# Nanobody mutations at the surface of thioredoxin 1

The target was bacterial thioredoxin 1.

Target sequence: MAFEPDQTPPTRDELDKTTGTVVVQFGTGWCGYCNRFAPIFERLVKQYPDVQPIWVEDGPGRVLGRTFKVKLWPTLVFLKDGKVVTQLVRPTEAEAAAAFAEITS

Starting nanobody, numbered sequentially rather than by an antibody scheme: EVQLQASGGGFVQPGGSLRLSCAASGATGYIYLMGWFRQAPGKEREFVSAIRAVLAGSHYYADSVKGRFTISRDNSKNTVYLQMNSLRAEDTATYYCAWLLRSFSGRRSDYWGQGTQVTVSS

Structure prediction before any mutation:
């Protein structure tokens, strides 16, 4: 690996200082729910090019998910200008699509 | 497939400057980090600098280069730069760029460019 795992996620402070619209997906590569959600997420990200997607590996010793109280994967956190607008736990396609539409309206 | 092309190396006297460039083509997924590593003969490859490709573009430096090297990016050209000032003999190495990408399923992929030689000698 080129980069250490703890150098890849943004800090909470970086997220709080963003401008525009961001969606953060917390997950892990071995999670079945995350893998099933991936094609849904891909379609929505492509449909809403103004929303900046950030994927964050979560698990033991990983602190960023704790700052959003993430307990299950995937969890999507939608931010606008650094503020959380909505947070979805294991969303359906309809729930995710509604959140993408809301944050870009 | 992502391909990285590093350039800008050369021969320079101590105290001189060089600017390295690394251009990417064929990128897919999220680009997370872009950075530079170096390897001197007989030594392990070591981290030099990185910049986050998204958000505020936070940047990171190894202690040995802080204050002398500056990393920057040009997203319109898919290019990362390393401005190296106040070069020393111990900066002599092959410099490699590296990019960290993730797929939409979260799978991590690291890509390496071909090295560019930097030689600092009087």
């Amino acid at each position: 690996m080129a980069f250490e795992p703890d150098q890849t996620p943004p800090t909470r402070d970086e997220l709080d200082k963003t401008t525009g619209t961001v969606v953060v997906q917390f997950g892990t590569g071995w999670c079945g729910y995350c893998n099933r959600f991936a094609p849904i997420f891909e379609r929505l990200v492509k449909q809403y090019p103004d929303v900046q997607p950030i994927w964050v590996e979560d698990g033991p010793g990983r602190v960023l998910g704790r700052t959003f109280k993430v307990k299950l994967w995937p969890t999507l956190v939608f931010l606008k200008d650094g503020k959380v607008v909505t947070q979805l736990v294991r969303p359906t396609e309809a729930e995710a699509a509604a959140a993408f539409a809301e944050i870009t309206s | 497939e992502v391909q990285l092309q590093a350039s800008g190396g050369g021969f320079v006297q101590p105290g001189g400057s060089l600017r390295l460039s690394c251009a990417a083509s064929g990128a897919t997924g999220y680009i997370y980090l872009m950075g530079w590593f170096r390897q001197a003969p007989g030594k392990e490859r070591e981290f030099v600098s990185a910049i986050r490709a998204v958000l505020a573009g936070s940047h990171y430096y190894a202690d040995s280069v802080k204050g002398r090297f500056t990393i920057s990016r040009d997203n319109s050209k898919n290019t990362v730069y390393l401005q190296m000032n106040s070069l020393r003999a111990e900066d002599t190495a092959t410099y490699y760029c590296a990019w960290l990408l993730r797929s939409f399923s979260g799978r991590r992929s690291d890509y390496w460019g071909q090295g560019t030689q930097v030689t600092v000698s009087s």

All structures and outcomes here were computed predictions, untested by experiment.

## CDR3 and its neighbouring positions

Round 1 combined G35→T, F104→L and G106→F. The binder's F104 rested against target helix residues F41, E42 and V45, while G35 and G106 grazed target F3 and W55, respectively. The mutations made predicted binding far worse than in the starting design, which remained the reference. No reliable pose emerged. Leucine may have covered the helix poorly, or the glycine replacements may have crowded their surroundings.

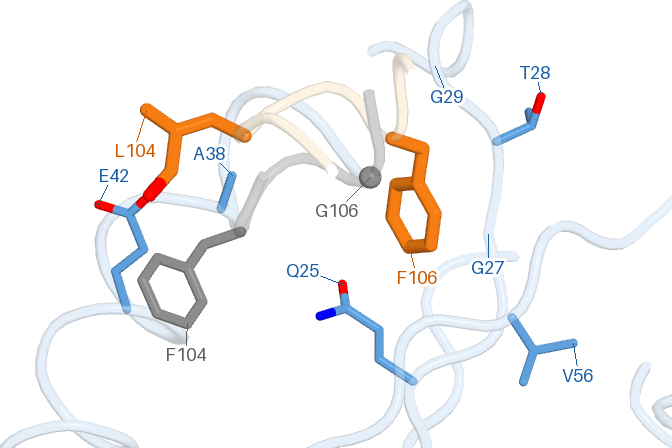
F104→L and G106→F near target T28, A38 and E42, with old side chains gray, new ones orange and target residues blue. Only one of the repeated predictions is pictured each time, with dashes for its possible hydrogen bonds; the text follows the consensus of the predictions, so the two can differ.

Round 2 tried Y32→F, A98→F and G106→L. Binder A98 lay against target F3, Y32 brushed target T8, I54 and W55, and G106 also skimmed W55. Were the binder to take on these mutations, the expected result would be a loss of binding. Its placement was uncertain, though a ring at position 98 might have competed for the space that target F3 occupied.

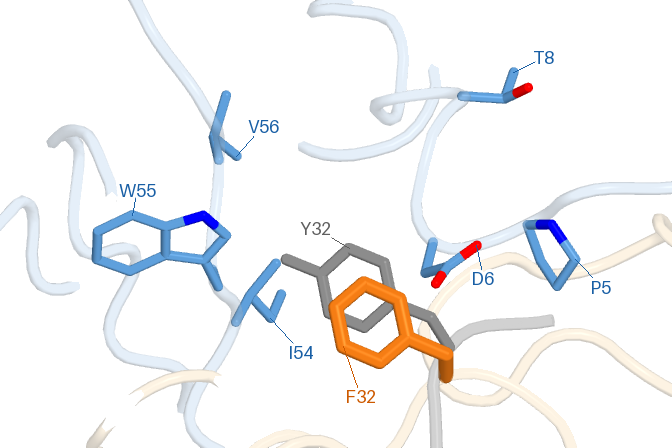
Y32→F with target T8, I54 and W55.

Round 3 paired R52→P with F104→Y. In CDR2, R52 formed a salt bridge with target E14 and a hydrogen bond to the target's T8 backbone, while F104 covered the helix. With the pair introduced, the computed verdict for binding was impairment. Y104 kept the same helix contacts, but P52 had no lasting partner, suggesting that the cost lay in losing arginine's charge and hydrogen bond donors.

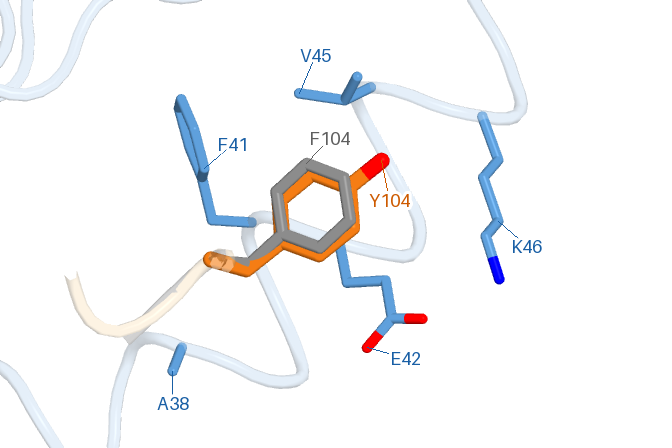
F104→Y with target F41, E42 and V45.

Round 4 brought R52→N and D110→Y. Binder R52 linked target T8 and E14, and D110 in CDR3 touched target A2 and hydrogen-bonded to its backbone. The note on this pair was that predicted binding went down sharply. There was no dependable pose. Removing polar anchors at two separate sites was a plausible cause, since asparagine was neutral and short, and tyrosine much bulkier than aspartate.

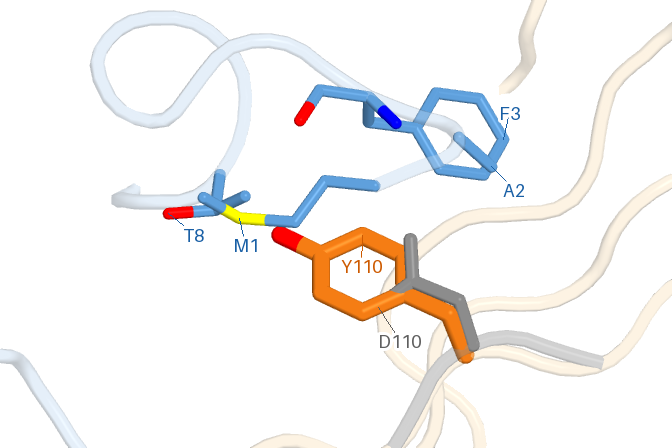
D110→Y superposed on the reference pose, with target M1, A2 and F3.

## CDR1 and the surroundings of target F3

Round 5 tested L33→N and F104→Q. The binder's L33 leaned on target F3, and its F104 on target F41, E42 and V45. These mutations made the nanobody bind far worse in the prediction. The complex could not be modelled with confidence. Both put polar amides where hydrophobic side chains had met aromatic rings, which probably made those surfaces less favorable to bury.

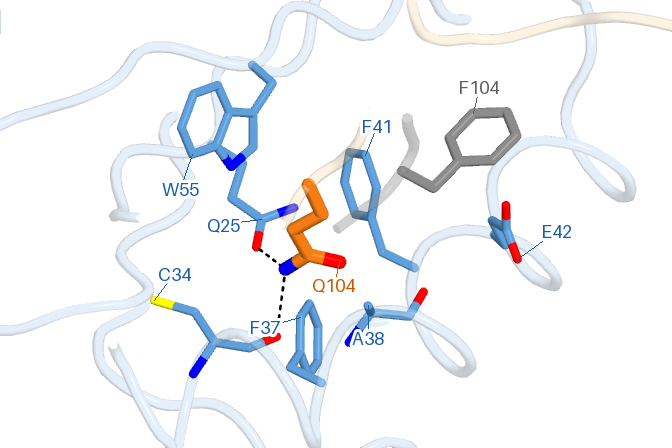
F104→Q with target A38, F41 and E42.

Round 6 introduced Y32→W, G35→A and L55→R. Binder Y32 and G35 made only glancing contacts, whereas L55 in CDR2 nestled among target P10, L15 and I54. Taking on this set resulted in a large loss of predicted binding. No trustworthy pose was found. A charge in that nonpolar patch seemed a likely liability, although the added bulk in CDR1 could also have mattered.

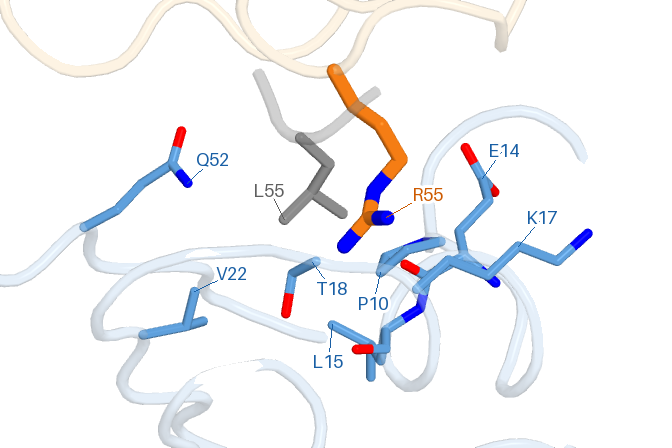
L55→R overlaid on the reference pose, with target P10, L15 and V22.

Round 7 made G35→L, A98→D and L100→T, all around target F3. Binder A98 and L100 pressed against that residue, and G35 scarcely reached it. With these introduced, the verdict for modelled binding was impairment. L35 now met F3, but D98 held no stable contact and T100 only grazed target P5. The added leucine apparently could not compensate for making the rest of the pocket polar.

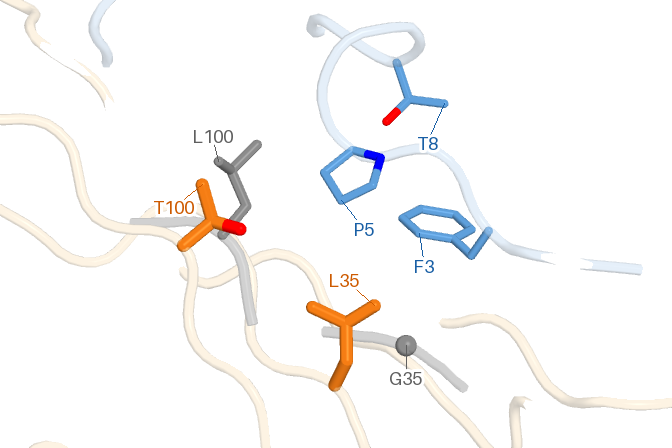
L100→T and G35→L with target F3, P5 and T8.

Round 8 altered CDR1 through Y30→F, Y32→L and L33→R. Y30 had lain across target F41, P53 and W55, Y32 had brushed the surface nearby, and L33 had contacted target F3. For this trio, predicted binding went down steeply. The pose was unresolved. Arginine beside the F3 ring may have been unfavorable, as suspected for asparagine, but neither had been tested alone.

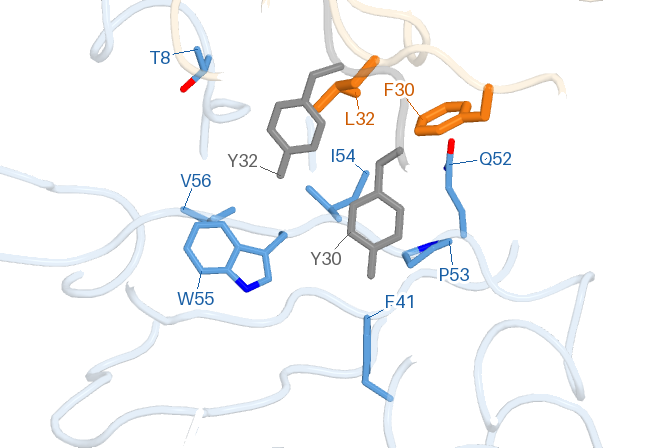
Y30→F and Y32→L placed on the reference pose, with target T8, F41, P53 and W55.

## The loops facing the target's helix and strand

Round 9 combined Y30→L, R102→F and F104→Y. Binder Y30 touched target F41, P53 and W55, R102 rested on W55 too, and F104 met the helix. The mutations made the nanobody a better predicted binder, and all three were carried into the new reference.

L30 retained only target P53, F102 contacted target T8 and W55, and Y104 preserved the helix contacts. Binder L33 also reached target Q7, and R52 gained a hydrogen bond to its backbone. An aromatic partner may have suited W55 better than arginine, though the credit could not be divided.

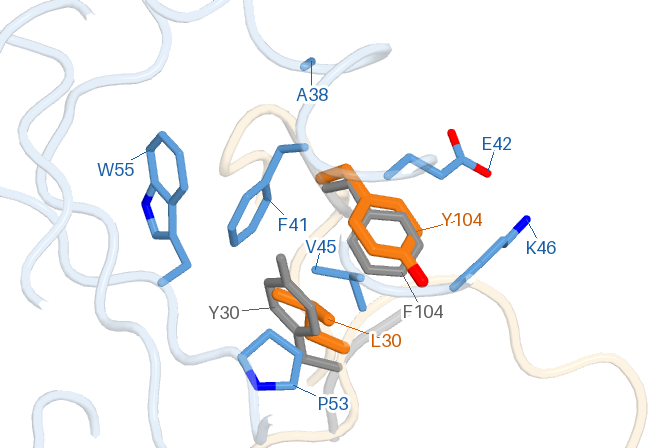
F104→Y and Y30→L with target F41, E42, V45 and P53.

Round 10 tried Y32→L and Y104→R. In this reference, Y32 touched target T8 and I54 and hydrogen-bonded to the W55 backbone, while Y104 covered the helix. Were the binder to adopt both, a loss of binding would be expected. The pose moved: L32 met target T8 and P10, and R104 hydrogen-bonded to the target backbone at V45, P49 and V51. Binder L30 lost target P53, and R52 its bond to T8. The new polar contacts seemingly did not replace aromatic packing on the helix.

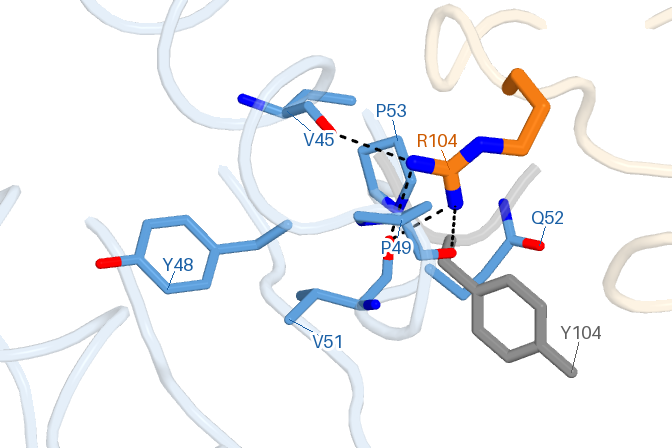
Y104→R with target V45, P49 and V51, the reference binder superposed on the new pose.

Round 11 paired Y32→K with G106→N. Binder Y32 spanned target T8, I54 and W55, and G106 lightly touched W55. Once both were introduced, the computed verdict for binding was severe impairment. With no credible pose, contacts could not explain the result. Partly burying a lysine or restricting the flexible glycine position were both possibilities.

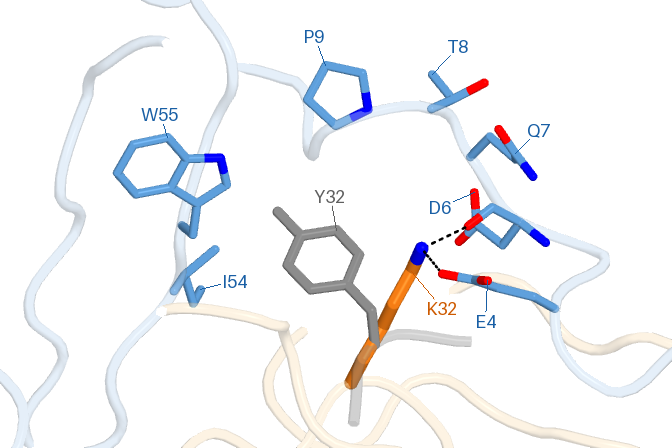
Y32→K with target T8, I54 and W55.

Round 12 tested G35→L, V54→W and R108→F. Binder G35 skimmed target F3, V54 sat on target Q52 and I54, and R108 touched target M1 while hydrogen-bonding to the F3 backbone. The note here was that predicted binding fell a long way. No pose was convincing. Because L35 had been accommodated in round 7, suspicion fell more on the bulky tryptophan or the lost arginine hydrogen bond.

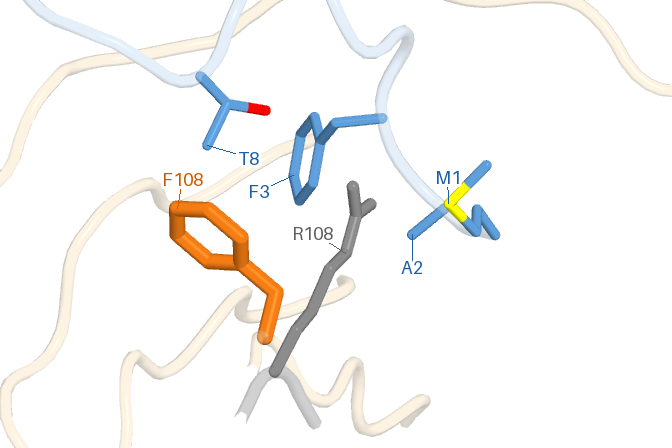
R108→F laid over the reference pose, with target M1, A2 and F3.

Round 13 introduced T28→R in CDR1 and L101→I in CDR3. Neither original residue had a persistent target contact. The pair made the nanobody bind better in the prediction, and this design became the reference.

R28 formed a salt bridge with target E42, despite lying near the positive target K46, while I101 still had no regular partner. Binder R52 and L55 gained contact with target P10 and T18, respectively, but R52 lost its backbone hydrogen bonds and V54 left target Q52. The salt bridge was a plausible contributor, although an indirect effect of I101 remained possible.

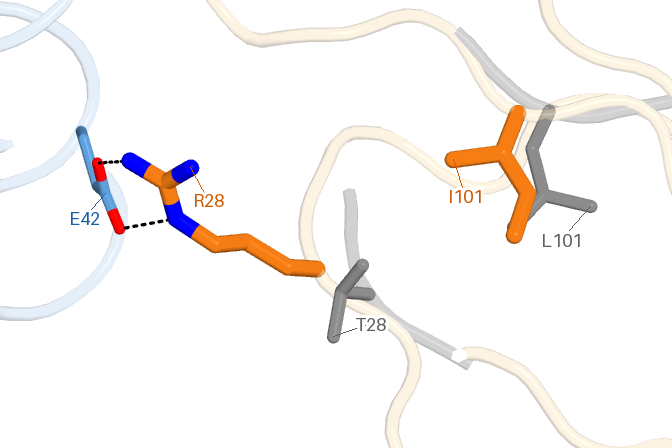
T28→R and L101→I with target E42.

## CDR1, CDR2 and the target's N-terminal stretch

Round 14 made Y32→N, S58→R and S105→D. Binder Y32 now hydrogen-bonded to the target's T8 backbone and touched T8, P9, P10 and I54. S58 hydrogen-bonded to target E14, and S105 met target N35. Taking on this set resulted in improved predicted binding, so it was carried forward as the reference.

N32 kept the T8 contacts, R58 lay along E14 and formed a salt bridge, and D105 made only faint contacts. Binder R52 regained its bonds to the target's Q7 and T8 backbone, and L30 reached target W55. Added charge pairing and a less crowded position 32 may both have helped.

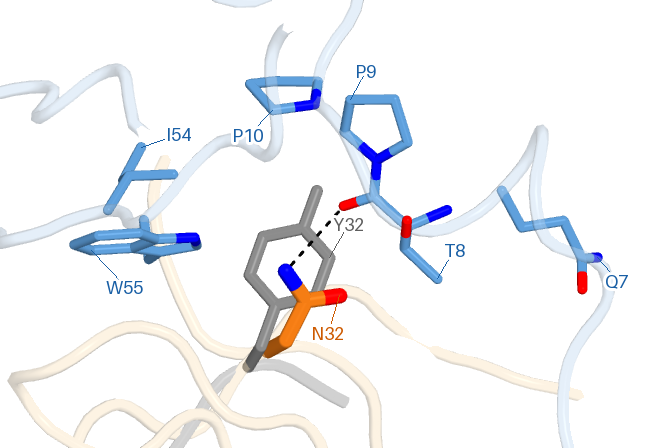
Y32→N with target T8, P9, P10 and I54.

Round 15 combined L30→I, the reversion D105→S, and G106→P. Binder L30 rested on target P53 and W55, while D105 and G106 only skirted the surface around W55. With these introduced, the predicted verdict for binding was strong impairment. The binder could not be placed reliably. Serine had been tolerated in earlier references, so proline's rigid backbone or isoleucine's different branching seemed likelier causes.

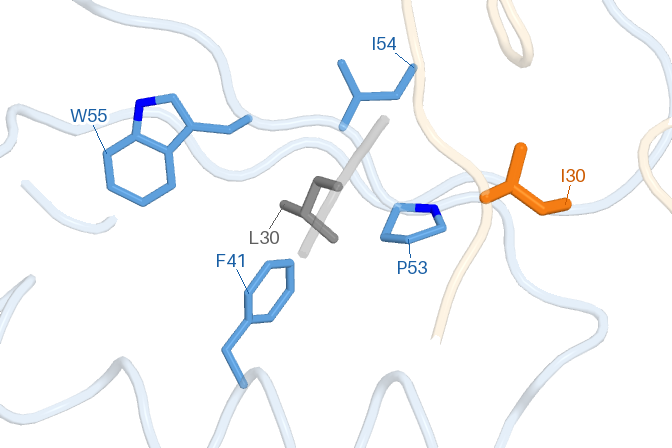
L30→I superposed on the reference pose, with target F41, P53 and W55.

Round 16 tried L30→G and R52→K. Binder L30 covered target P53 and W55. R52 hydrogen-bonded to the target backbone at Q7, T8 and P9, touched P10 and paired with E14. For these mutations, modelled binding went down greatly.

The binder changed position, with K52 bonding to the backbone of target D6 and R58 pairing with that aspartate. G30 hardly reached the strand, and N32 lost target T8. Lysine probably could not reproduce arginine's spread of hydrogen bonds, although losing the leucine may also have contributed.

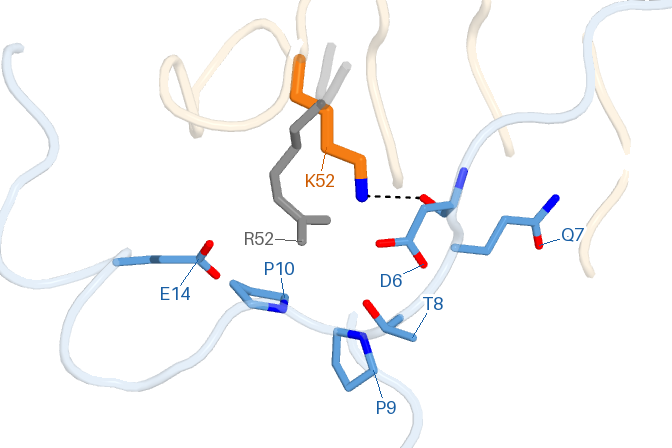
R52→K with target D6, Q7, T8, P9 and E14.

Round 17 paired L55→V with R58→F. Binder L55 sat among target P10, E14, L15, T18, V22 and I54, with a backbone hydrogen bond to Q52, and R58 formed a salt bridge with E14. Were the binder to take on both, the predicted result would be weaker binding. V55 retained only T18, and F58 touched E14 without pairing charges. Binder Y60 gained a hydrogen bond to E14, apparently too little to offset the emptier patch and missing salt bridge.

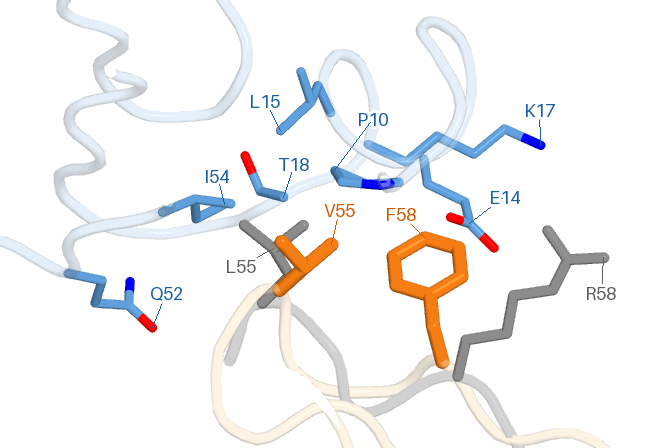
L55→V and R58→F with target P10, E14, L15 and T18.

## The whole interface

The best design came from round 14 and was predicted to bind far better than the start, with a confidently modelled interface. It carried T28→R, Y30→L, Y32→N, S58→R, L101→I, R102→F, F104→Y and S105→D.

Final sequence: EVQLQASGGGFVQPGGSLRLSCAASGARGLINLMGWFRQAPGKEREFVSAIRAVLAGRHYYADSVKGRFTISRDNSKNTVYLQMNSLRAEDTATYYCAWLIFSYDGRRSDYWGQGTQVTVSS

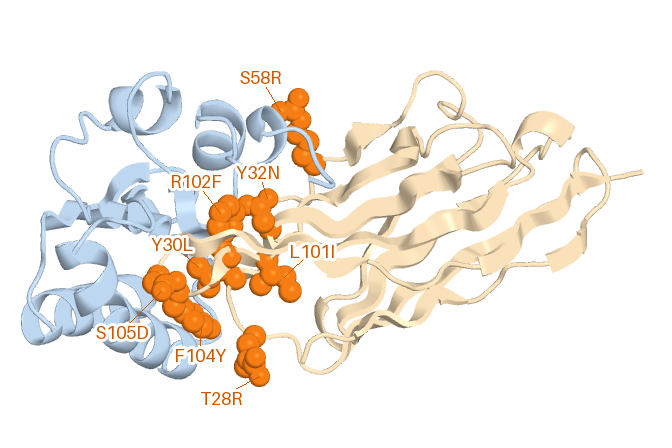
The final complex, with the target pale blue, the binder pale orange and side chains differing from the start shown as orange spheres.

The predictions favored a nonpolar pocket for target F3, built from binder L33, F37, A50, A98 and L100, with R108, D110 and W112 holding the target's N-terminus. In CDR2, they favored arginines at 52 and 58 facing target E14, with R52 also bonding to the target backbone, and leucine at 55 filling the patch around target L15. Along the target's strand, binder L30 covered P53, V54 met I54 and aromatic F102 met W55. The target helix suited an aromatic ring at binder position 104, and a small polar N32 sufficed beside target T8.

Because mutations always came in groups, these individual preferences remained inferences. The predictions disfavored sets that put polar or charged residues into the nonpolar patches, replaced binder R52, shortened L55, removed the ring at 104, gave up glycine at 106, or placed bulky aromatics at 54, 108 or 110.